Reshaping a minibinder against DELTA-actitoxin-Oor1a

Target, DELTA-actitoxin-Oor1a: ATFRVLAKVLAELGKVSRKIAVGVDNESGGSWTALNAYFRSGTTDVILPDLVPNQKALLYRGGKDTGPVATGVVGVLAYAMSDGNTLAILFSVPYDYNLYSNWWNVKVYSGKRRADQGMSEDLSYGNPYGGDNGWHARKLAYGLKERGFMKSSAQSILEIHATKA

Starting binder, 75 residues: MSKPIILDFNPDDPDMEIKEARYLVLGIYEKGYTQHVNIYKVKTKEDLDKKVEEVKKKGPSEIIPIELTDEDHED

A model of the two together, with the target as the first chain:
Amino acid sequence: ATFRVLAKVLAELGKVSRKIAVGVDNESGGSWTALNAYFRSGTTDVILPDLVPNQKALLYRGGKDTGPVATGVVGVLAYAMSDGNTLAILFSVPYDYNLYSNWWNVKVYSGKRRADQGMSEDLSYGNPYGGDNGWHARKLAYGLKERGFMKSSAQSILEIHATKA
Amino acid sequence: MSKPIILDFNPDDPDMEIKEARYLVLGIYEKGYTQHVNIYKVKTKEDLDKKVEEVKKKGPSEIIPIELTDEDHED
Repeated sequence: ATFRVLAKVLAELGKVSRKIAVGVDNESGGSWTALNAYFRSGTTDVILPDLVPNQKALLYRGGKDTGPVATGVVGVLAYAMSDGNTLAILFSVPYDYNLYSNWWNVKVYSGKRRADQGMSEDLSYGNPYGGDNGWHARKLAYGLKERGFMKSSAQSILEIHATKA
Repeated sequence: MSKPIILDFNPDDPDMEIKEARYLVLGIYEKGYTQHVNIYKVKTKEDLDKKVEEVKKKGPSEIIPIELTDEDHED
């Protein structure tokens, strides 16, 4: 119920007209510090917030503000958590929906680990969720859990809530 | 490059649960190179108008009122 309200907020801020918007709610008990964003395909013109305090959320957008609407984007955001481990979020919006559909994943990696091609592959093959207009939840490593929702459309919204397990 | 954005869904103390809201007020504040967006929750149009006036006193760069629908609250 509460998470579709985030989609309304993102729409009103103008973040989803031609691109994927990614909102990640930090209820983990500690602050997150940005490591990087890695793009397997597509790009962005949005800077990651450097710091995401506990009980606040980051808002991010994949894809450029200009250019073709259906260009596809596959990216990974990496944040260092206060316990020294890394929260990583995969979002995938394909170019060709005859072959692929939207996908997402979340994982906690031991230690600080910047997003790269290897991480993107690990997340892609590590039991990702479909972007299927449904909620999915999973326990993560180091006492964290997540609950997330991704729209199935090309102009998509990925909402993730990270909480203590 | 677009500015980084941080959202706060619980800016009041005490704060309403978002599932009870029928309206939102977004207050946008420029804090260095980051935009901070406070998301205030109210139940009625009267309280929306009051909340907008209250938020104006806090000096945001922009205020955006939003009406929610039943569809916005579906899982």

The site had two parts. Along the target's strand from Lys56 to Leu59 and the loop from Asp45 to Val52, the binder's opening residues made backbone hydrogen bonds and side-chain contacts. Nearby, the binder's later strands lay against a target helix carrying Val5, Lys8, Val9, Glu12 and Leu13. All structures and binding effects here were computed, not measured, and could be mistaken.

Each round made one or more swaps in the template, the best design up to that point, and was compared with it.

Round 1 combined I5V, I6N, L24R and E71H, and was flagged for a large predicted loss of affinity. Binder Ile5 had paired its backbone with target Leu59, and Ile6 had rested on target Pro49, Val52, Lys56 and Leu58, while the other two positions only grazed the target. The variant had no reliable pose. Polar asparagine seems ill suited to that greasy patch, though any of the swaps could have contributed.

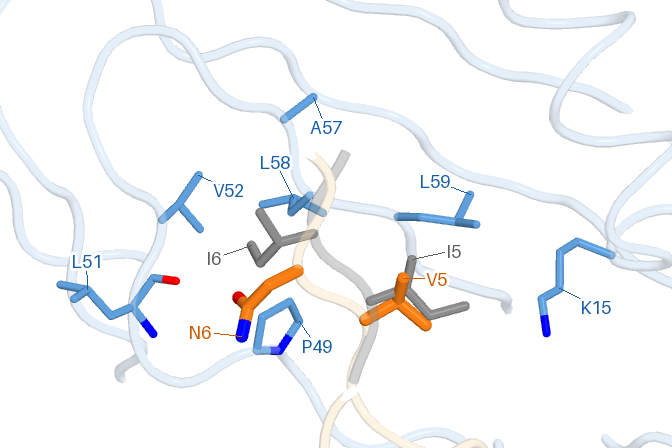
I6N and I5V overlaid on the earlier pose near target Pro49, Val52, Leu58 and Leu59, with old side chains gray, new ones orange and target residues blue. Each close-up shows one of several predicted models, with close polar atoms joined by dashes; some don't hold up in repeat predictions, and the text doesn't count them.

In round 2, the modelled interface for L7K was far worse than the template's. Binder Leu7 had made a backbone hydrogen bond to target Ala57, and with lysine no convincing complex formed. Lysine has the same backbone groups, so the side chain was presumably responsible, perhaps by bringing charge into nonpolar surroundings.

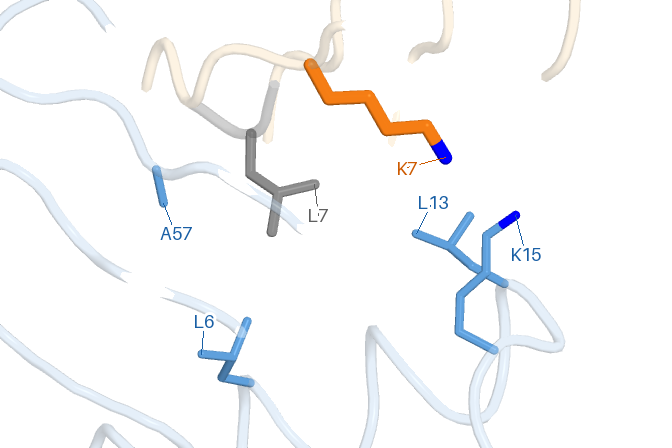
L7K overlaid on the earlier pose near target Leu6, Leu13 and Ala57.

Round 3 introduced I5E, I6K, E67D and D72A, and predicted binding declined steeply. The swaps put charges at two hydrophobic positions on the binder's first strand and removed the acid that had formed a salt bridge with target Lys8. Either could have hurt, and no trustworthy pose remained to tell them apart.

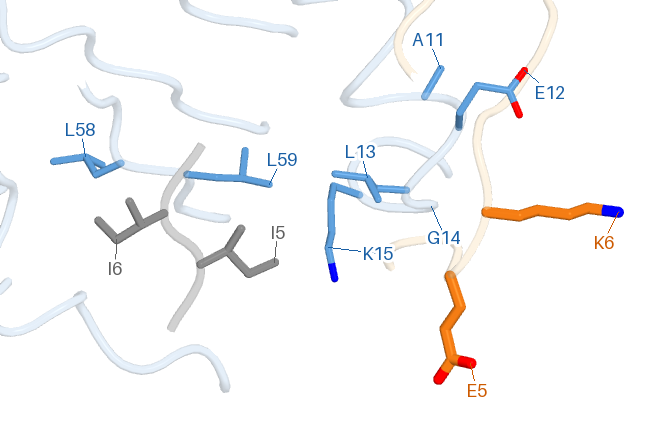
I6K and I5E overlaid on the earlier pose near target Lys15, Leu58 and Leu59.

The round 4 variant, with P4D, D8N, I39T and I64M, was expected to bind far worse. Binder Pro4 had lain against target Ile47 and Pro49, Asp8 against Lys56, and Ile39 against Val9, with Ile64 at the helix's fringe. The complex became uncertain, possibly because two nonpolar contacts turned polar at once.

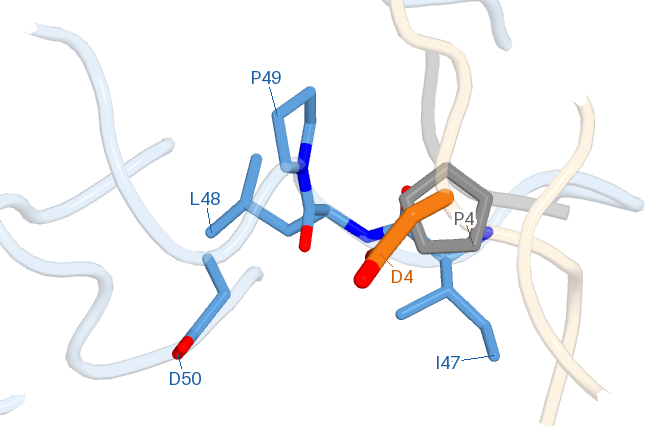
P4D beside target Ile47, Leu48 and Pro49.

Round 5 tested D8L alone and drew a flag for a large predicted affinity loss. Binder Asp8 had sat against target Lys56, and the leucine variant could not be placed with confidence. An acid probably complements that lysine in a way a hydrocarbon cannot.

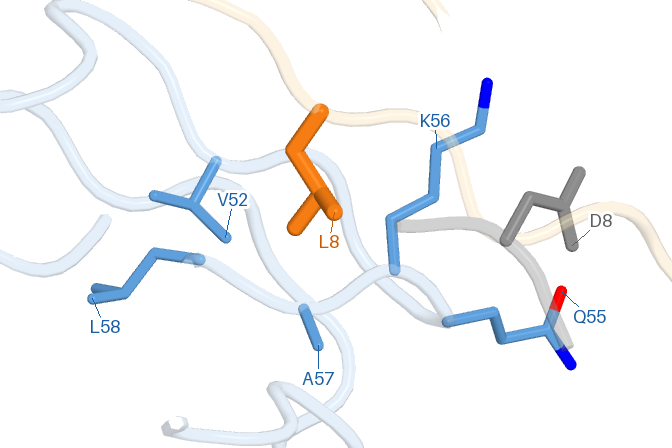
D8L overlaid on the earlier pose near target Gln55 and Lys56.

In round 6, I18A, L26A, E67R and D72F gave a computed interface worse than the template's. Binder Ile18 had touched target Thr2 and Val5, Leu26 had covered Val9 and Leu13, and Asp72 had paired with Lys8. The binder shifted, and none of the four new residues held a lasting contact. Both the reduced bulk and the lost acids were plausible causes.

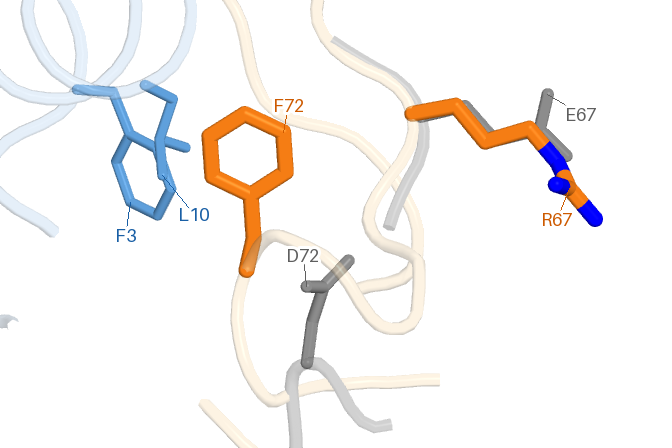
D72F and E67R near target Phe3 and Leu10, with the old binder overlaid on the new pose.

Round 7 made the single swap I6D, and the predicted result was a sharp decline. Isoleucine's contacts with target Pro49, Val52, Lys56 and Leu58 gave way to no dependable pose. Burying a carboxylate means stripping away its water, a cost that the nearby lysine apparently could not repay.

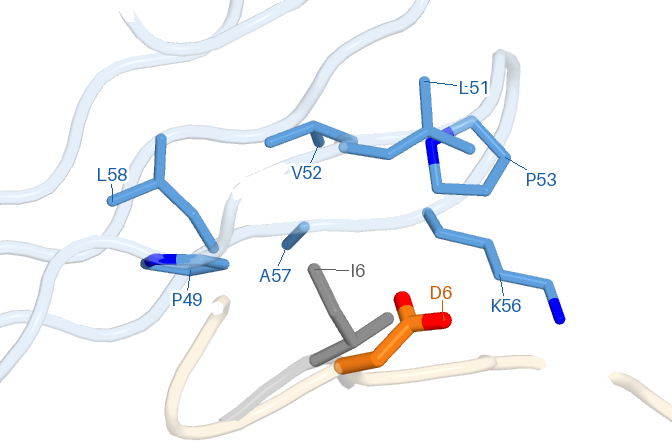
I6D overlaid on the earlier pose near target Pro49, Val52, Lys56 and Leu58.

The L7N variant of round 8 was modelled as binding far worse. The binder again lacked a credible placement, where Leu7 had bonded to target Ala57. Since neutral asparagine fared like lysine, the loss of leucine's nonpolar shape was a better explanation than charge alone.

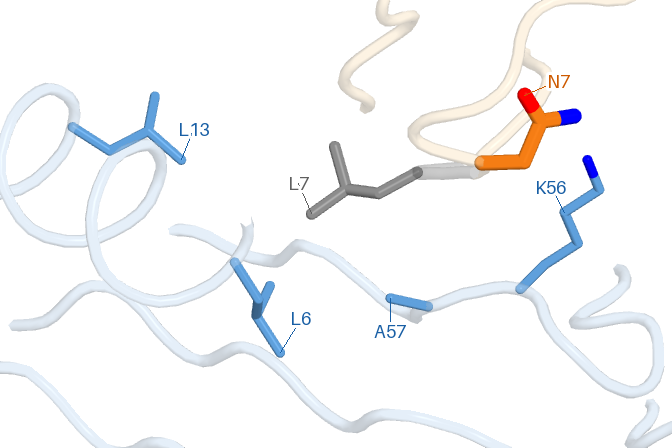
L7N beside target Leu6, Leu13 and Ala57.

Round 9 brought S2T, P4W, L7K and F9G, flagged together for a large predicted drop in affinity. Binder Ser2 had made backbone hydrogen bonds to target Asp45 and Ile47, Pro4 had met the same loop, and Phe9 had brushed Leu6. No firm pose emerged. L7K had done as badly alone, so this said little about the other swaps.

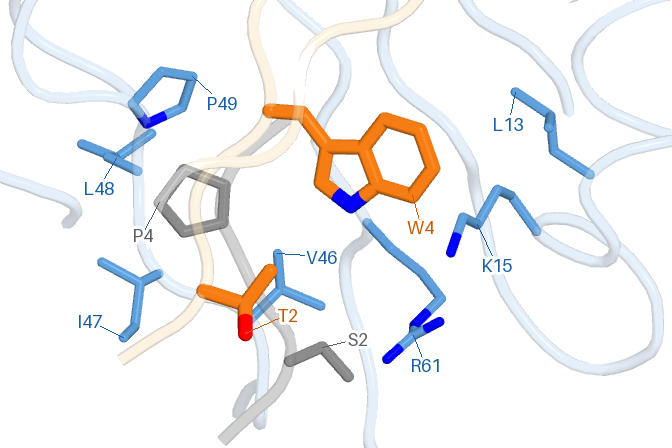
P4W and S2T overlaid on the earlier pose near target Val46, Ile47, Pro49 and Arg61.

In round 10, the predicted interface for L26Y, I66F, L68W and H73E fell below the template's. Binder Tyr26 kept target Val9 but lost Leu13, Phe66 added Val9 to Lys8 and Glu12, and Trp68 added Arg4 to Val5. Glu73 made no stable contact. Elsewhere, binder Phe9 reached target Ala57 while Ile6 left Leu58. The larger rings touched new residues but may have disturbed the fit.

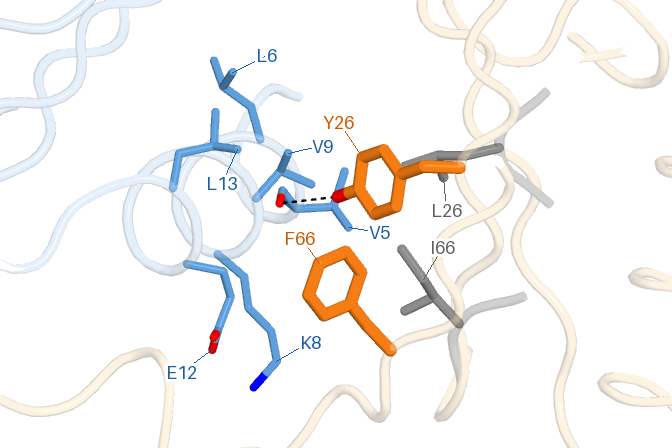
L26Y and I66F against target Lys8, Val9, Glu12 and Leu13.

Round 11 changed only I66D, and computed binding fell heavily. Binder Ile66 had packed against target Lys8 and Glu12, whereas the variant had no reliable pose. Long charged side chains offer nonpolar stems to pack on, and aspartate probably gave that up while repelling Glu12.

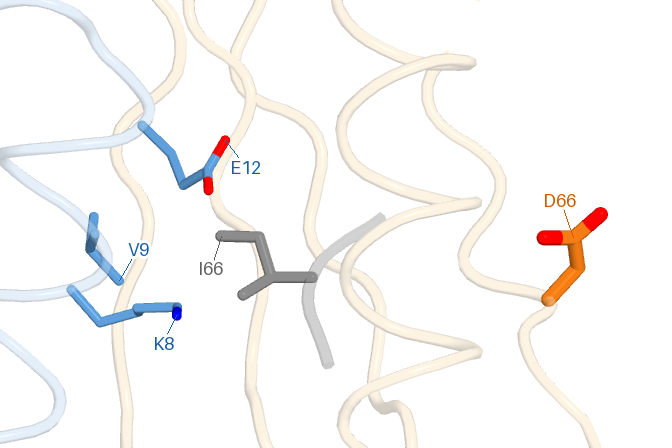
I66D overlaid on the earlier pose near target Lys8, Val9 and Glu12.

The round 12 variant, carrying S2E, F9L, D15N and L24M, was predicted to bind better. Binder Glu2 retained serine's backbone bonds to target Asp45 and Ile47 and added salt bridges to Arg18 and Arg61, despite lying near the like charge of Asp45. Leu9 settled onto target Leu6, and Met24 onto Phe3 and Lys8, where their predecessors had scarcely touched the target. Asn15 stayed clear. Charge pairing and closer packing may both have helped, and all four swaps entered the template.

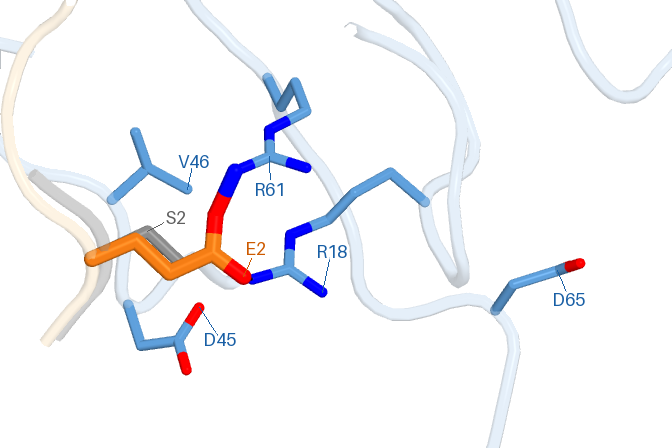
S2E among target Arg18, Asp45, Val46 and Arg61.

Round 13 tested E17T and was flagged for a predicted affinity loss. Neither residue at binder position 17 held a steady contact with the target. Binder Glu2 lost its backbone bond to target Ile47, but the contacts did not explain how the swap caused that.

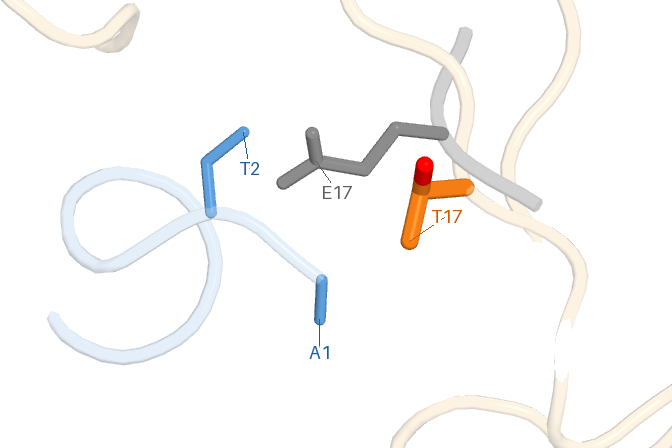
E17T near target Ala1 and Thr2.

In round 14, the modelled interface for L68D was better than the template's. Binder Leu68 by then lay against target Phe3 and Lys8, and aspartate kept only Phe3. Elsewhere, binder Met1 gained target Thr44 and Val46, Ile5 gained Val46, and Glu2 lost its bridge to Arg18. Asp68 formed no salt bridge, so the benefit may have come from a subtle reseating against the target loop. L68D was carried forward.

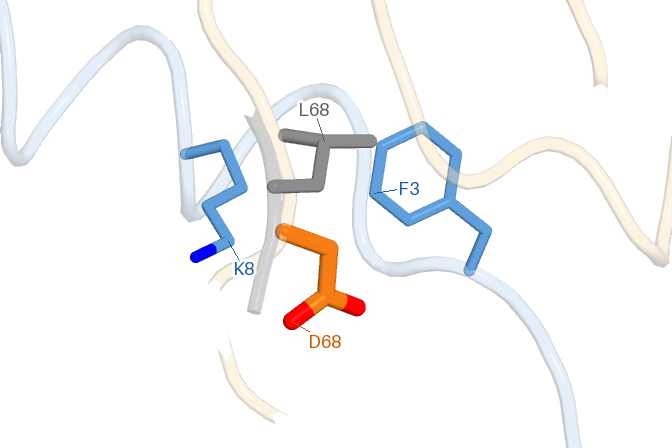
L68D beside target Phe3 and Lys8.

Round 15 made E2D, M24G, I39M and E67D, with a steep decline in predicted binding. Binder Asp2 preserved the backbone bonds and the bridge to target Arg61, though close to Asp45, and Asp67 still skimmed Lys8. Gly24 gave up methionine's contacts with target Phe3, Val5 and Lys8, and position 39 moved from Val9 to Val5. As the pose shifted, binder Asp8 left target Lys56 and Leu26 traded Leu13 for Val9. Lost packing on the helix was a plausible cause, but was not isolated.

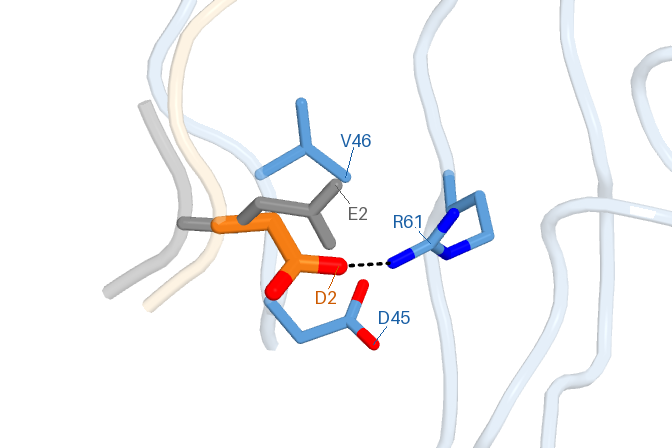
E2D beside target Asp45, Val46 and Arg61.

The round 16 variant, with I6E, M24L, K41M and D68L, was expected to bind far worse and had no convincing pose. It reversed two adopted swaps, replaced binder Lys41 on target Val5, and put an acid against Pro49 and Val52. That last change echoed I6D, although the others may have added to the damage.

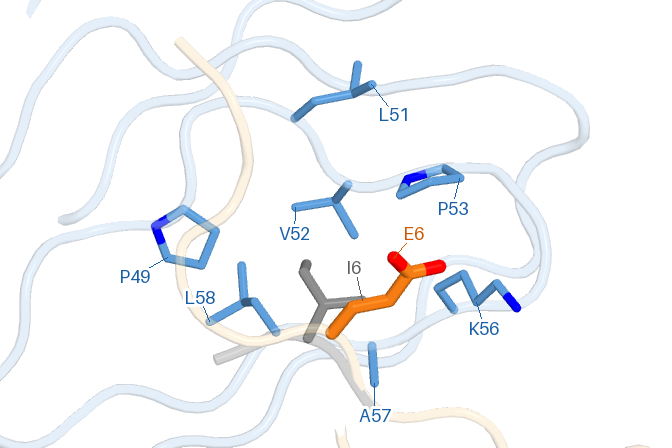
I6E overlaid on the earlier pose near target Pro49, Val52 and Lys56.

Round 17 tested Y23L, flagged for a large predicted affinity loss. Binder Tyr23 had only grazed target Phe3, yet the leucine variant could not be placed reliably. The contacts did not account for this; tyrosine may have supported the binder's own fold.

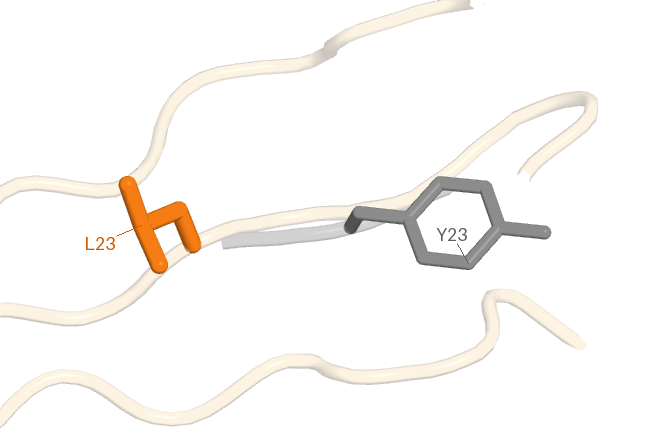
Y23L overlaid on the earlier pose, with no target residue close enough to draw.

In round 18, E2D, P4R, L7W and A21F gave a computed interface far worse than the template's. Binder Glu2 and Pro4 had held the target loop, Leu7 now packed among target Val9, Ala57 and Leu59, and Ala21 touched Phe3. No dependable complex formed. The bulkier residues may have crowded the interface, but their effects could not be separated.

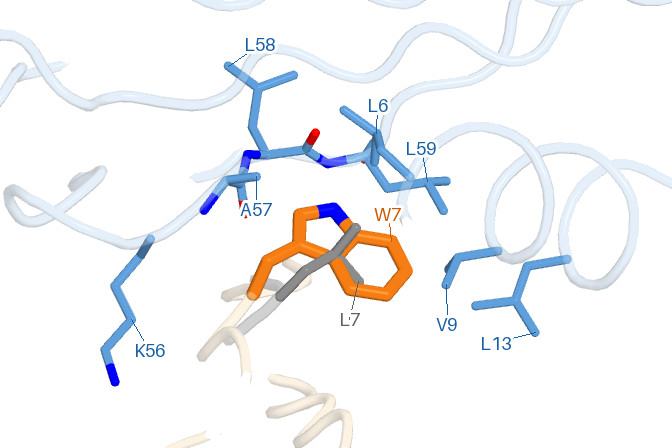
L7W overlaid on the earlier pose near target Leu6, Val9, Ala57 and Leu59.

The best design was the round 14 template, carrying S2E, F9L, D15N, L24M and L68D. It was predicted to bind far better than the start, with a confidently modelled interface.

Final binder: MEKPIILDLNPDDPNMEIKEARYMVLGIYEKGYTQHVNIYKVKTKEDLDKKVEEVKKKGPSEIIPIEDTDEDHED

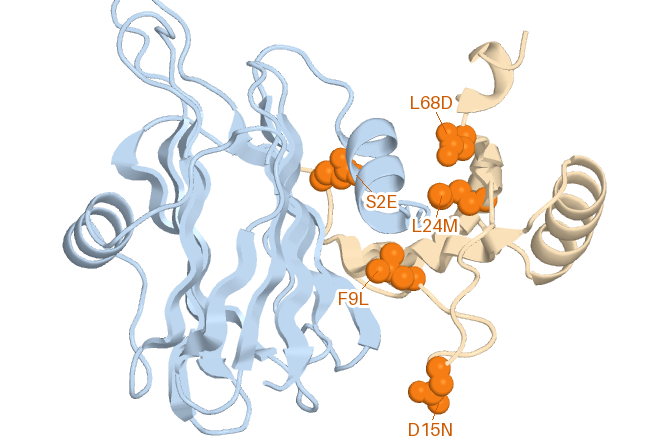
The final complex, with the target pale blue, the binder pale orange and side chains changed from the start as orange spheres.

The predictions favored a binder whose backbone pairs with target Asp45 and Ile47 through position 2, and with Leu59 and Ala57 through positions 5 and 7. They favored aliphatic side chains on that first strand, especially Ile6 against target Pro49 and Val52, and Leu7 against Val9, Ala57 and Leu59. Acids suited the flanks, where binder Asp8 ended in a salt bridge with target Lys56 and Glu2 in one with Arg61, although S2E was never tested alone.

On the target's helix and adjoining Phe3, the favored design used moderately sized nonpolar residues, binder Met24, Leu26, Ile39 and Ile66, with aspartate preferred to leucine at 68. The predictions argued against polar or charged residues at binder positions 6 and 7, leucine at 8 and aspartate at 66, and more tentatively against several added aromatic rings at once. They also favored keeping binder Glu17 and Tyr23, which mattered despite having little or no contact with the target.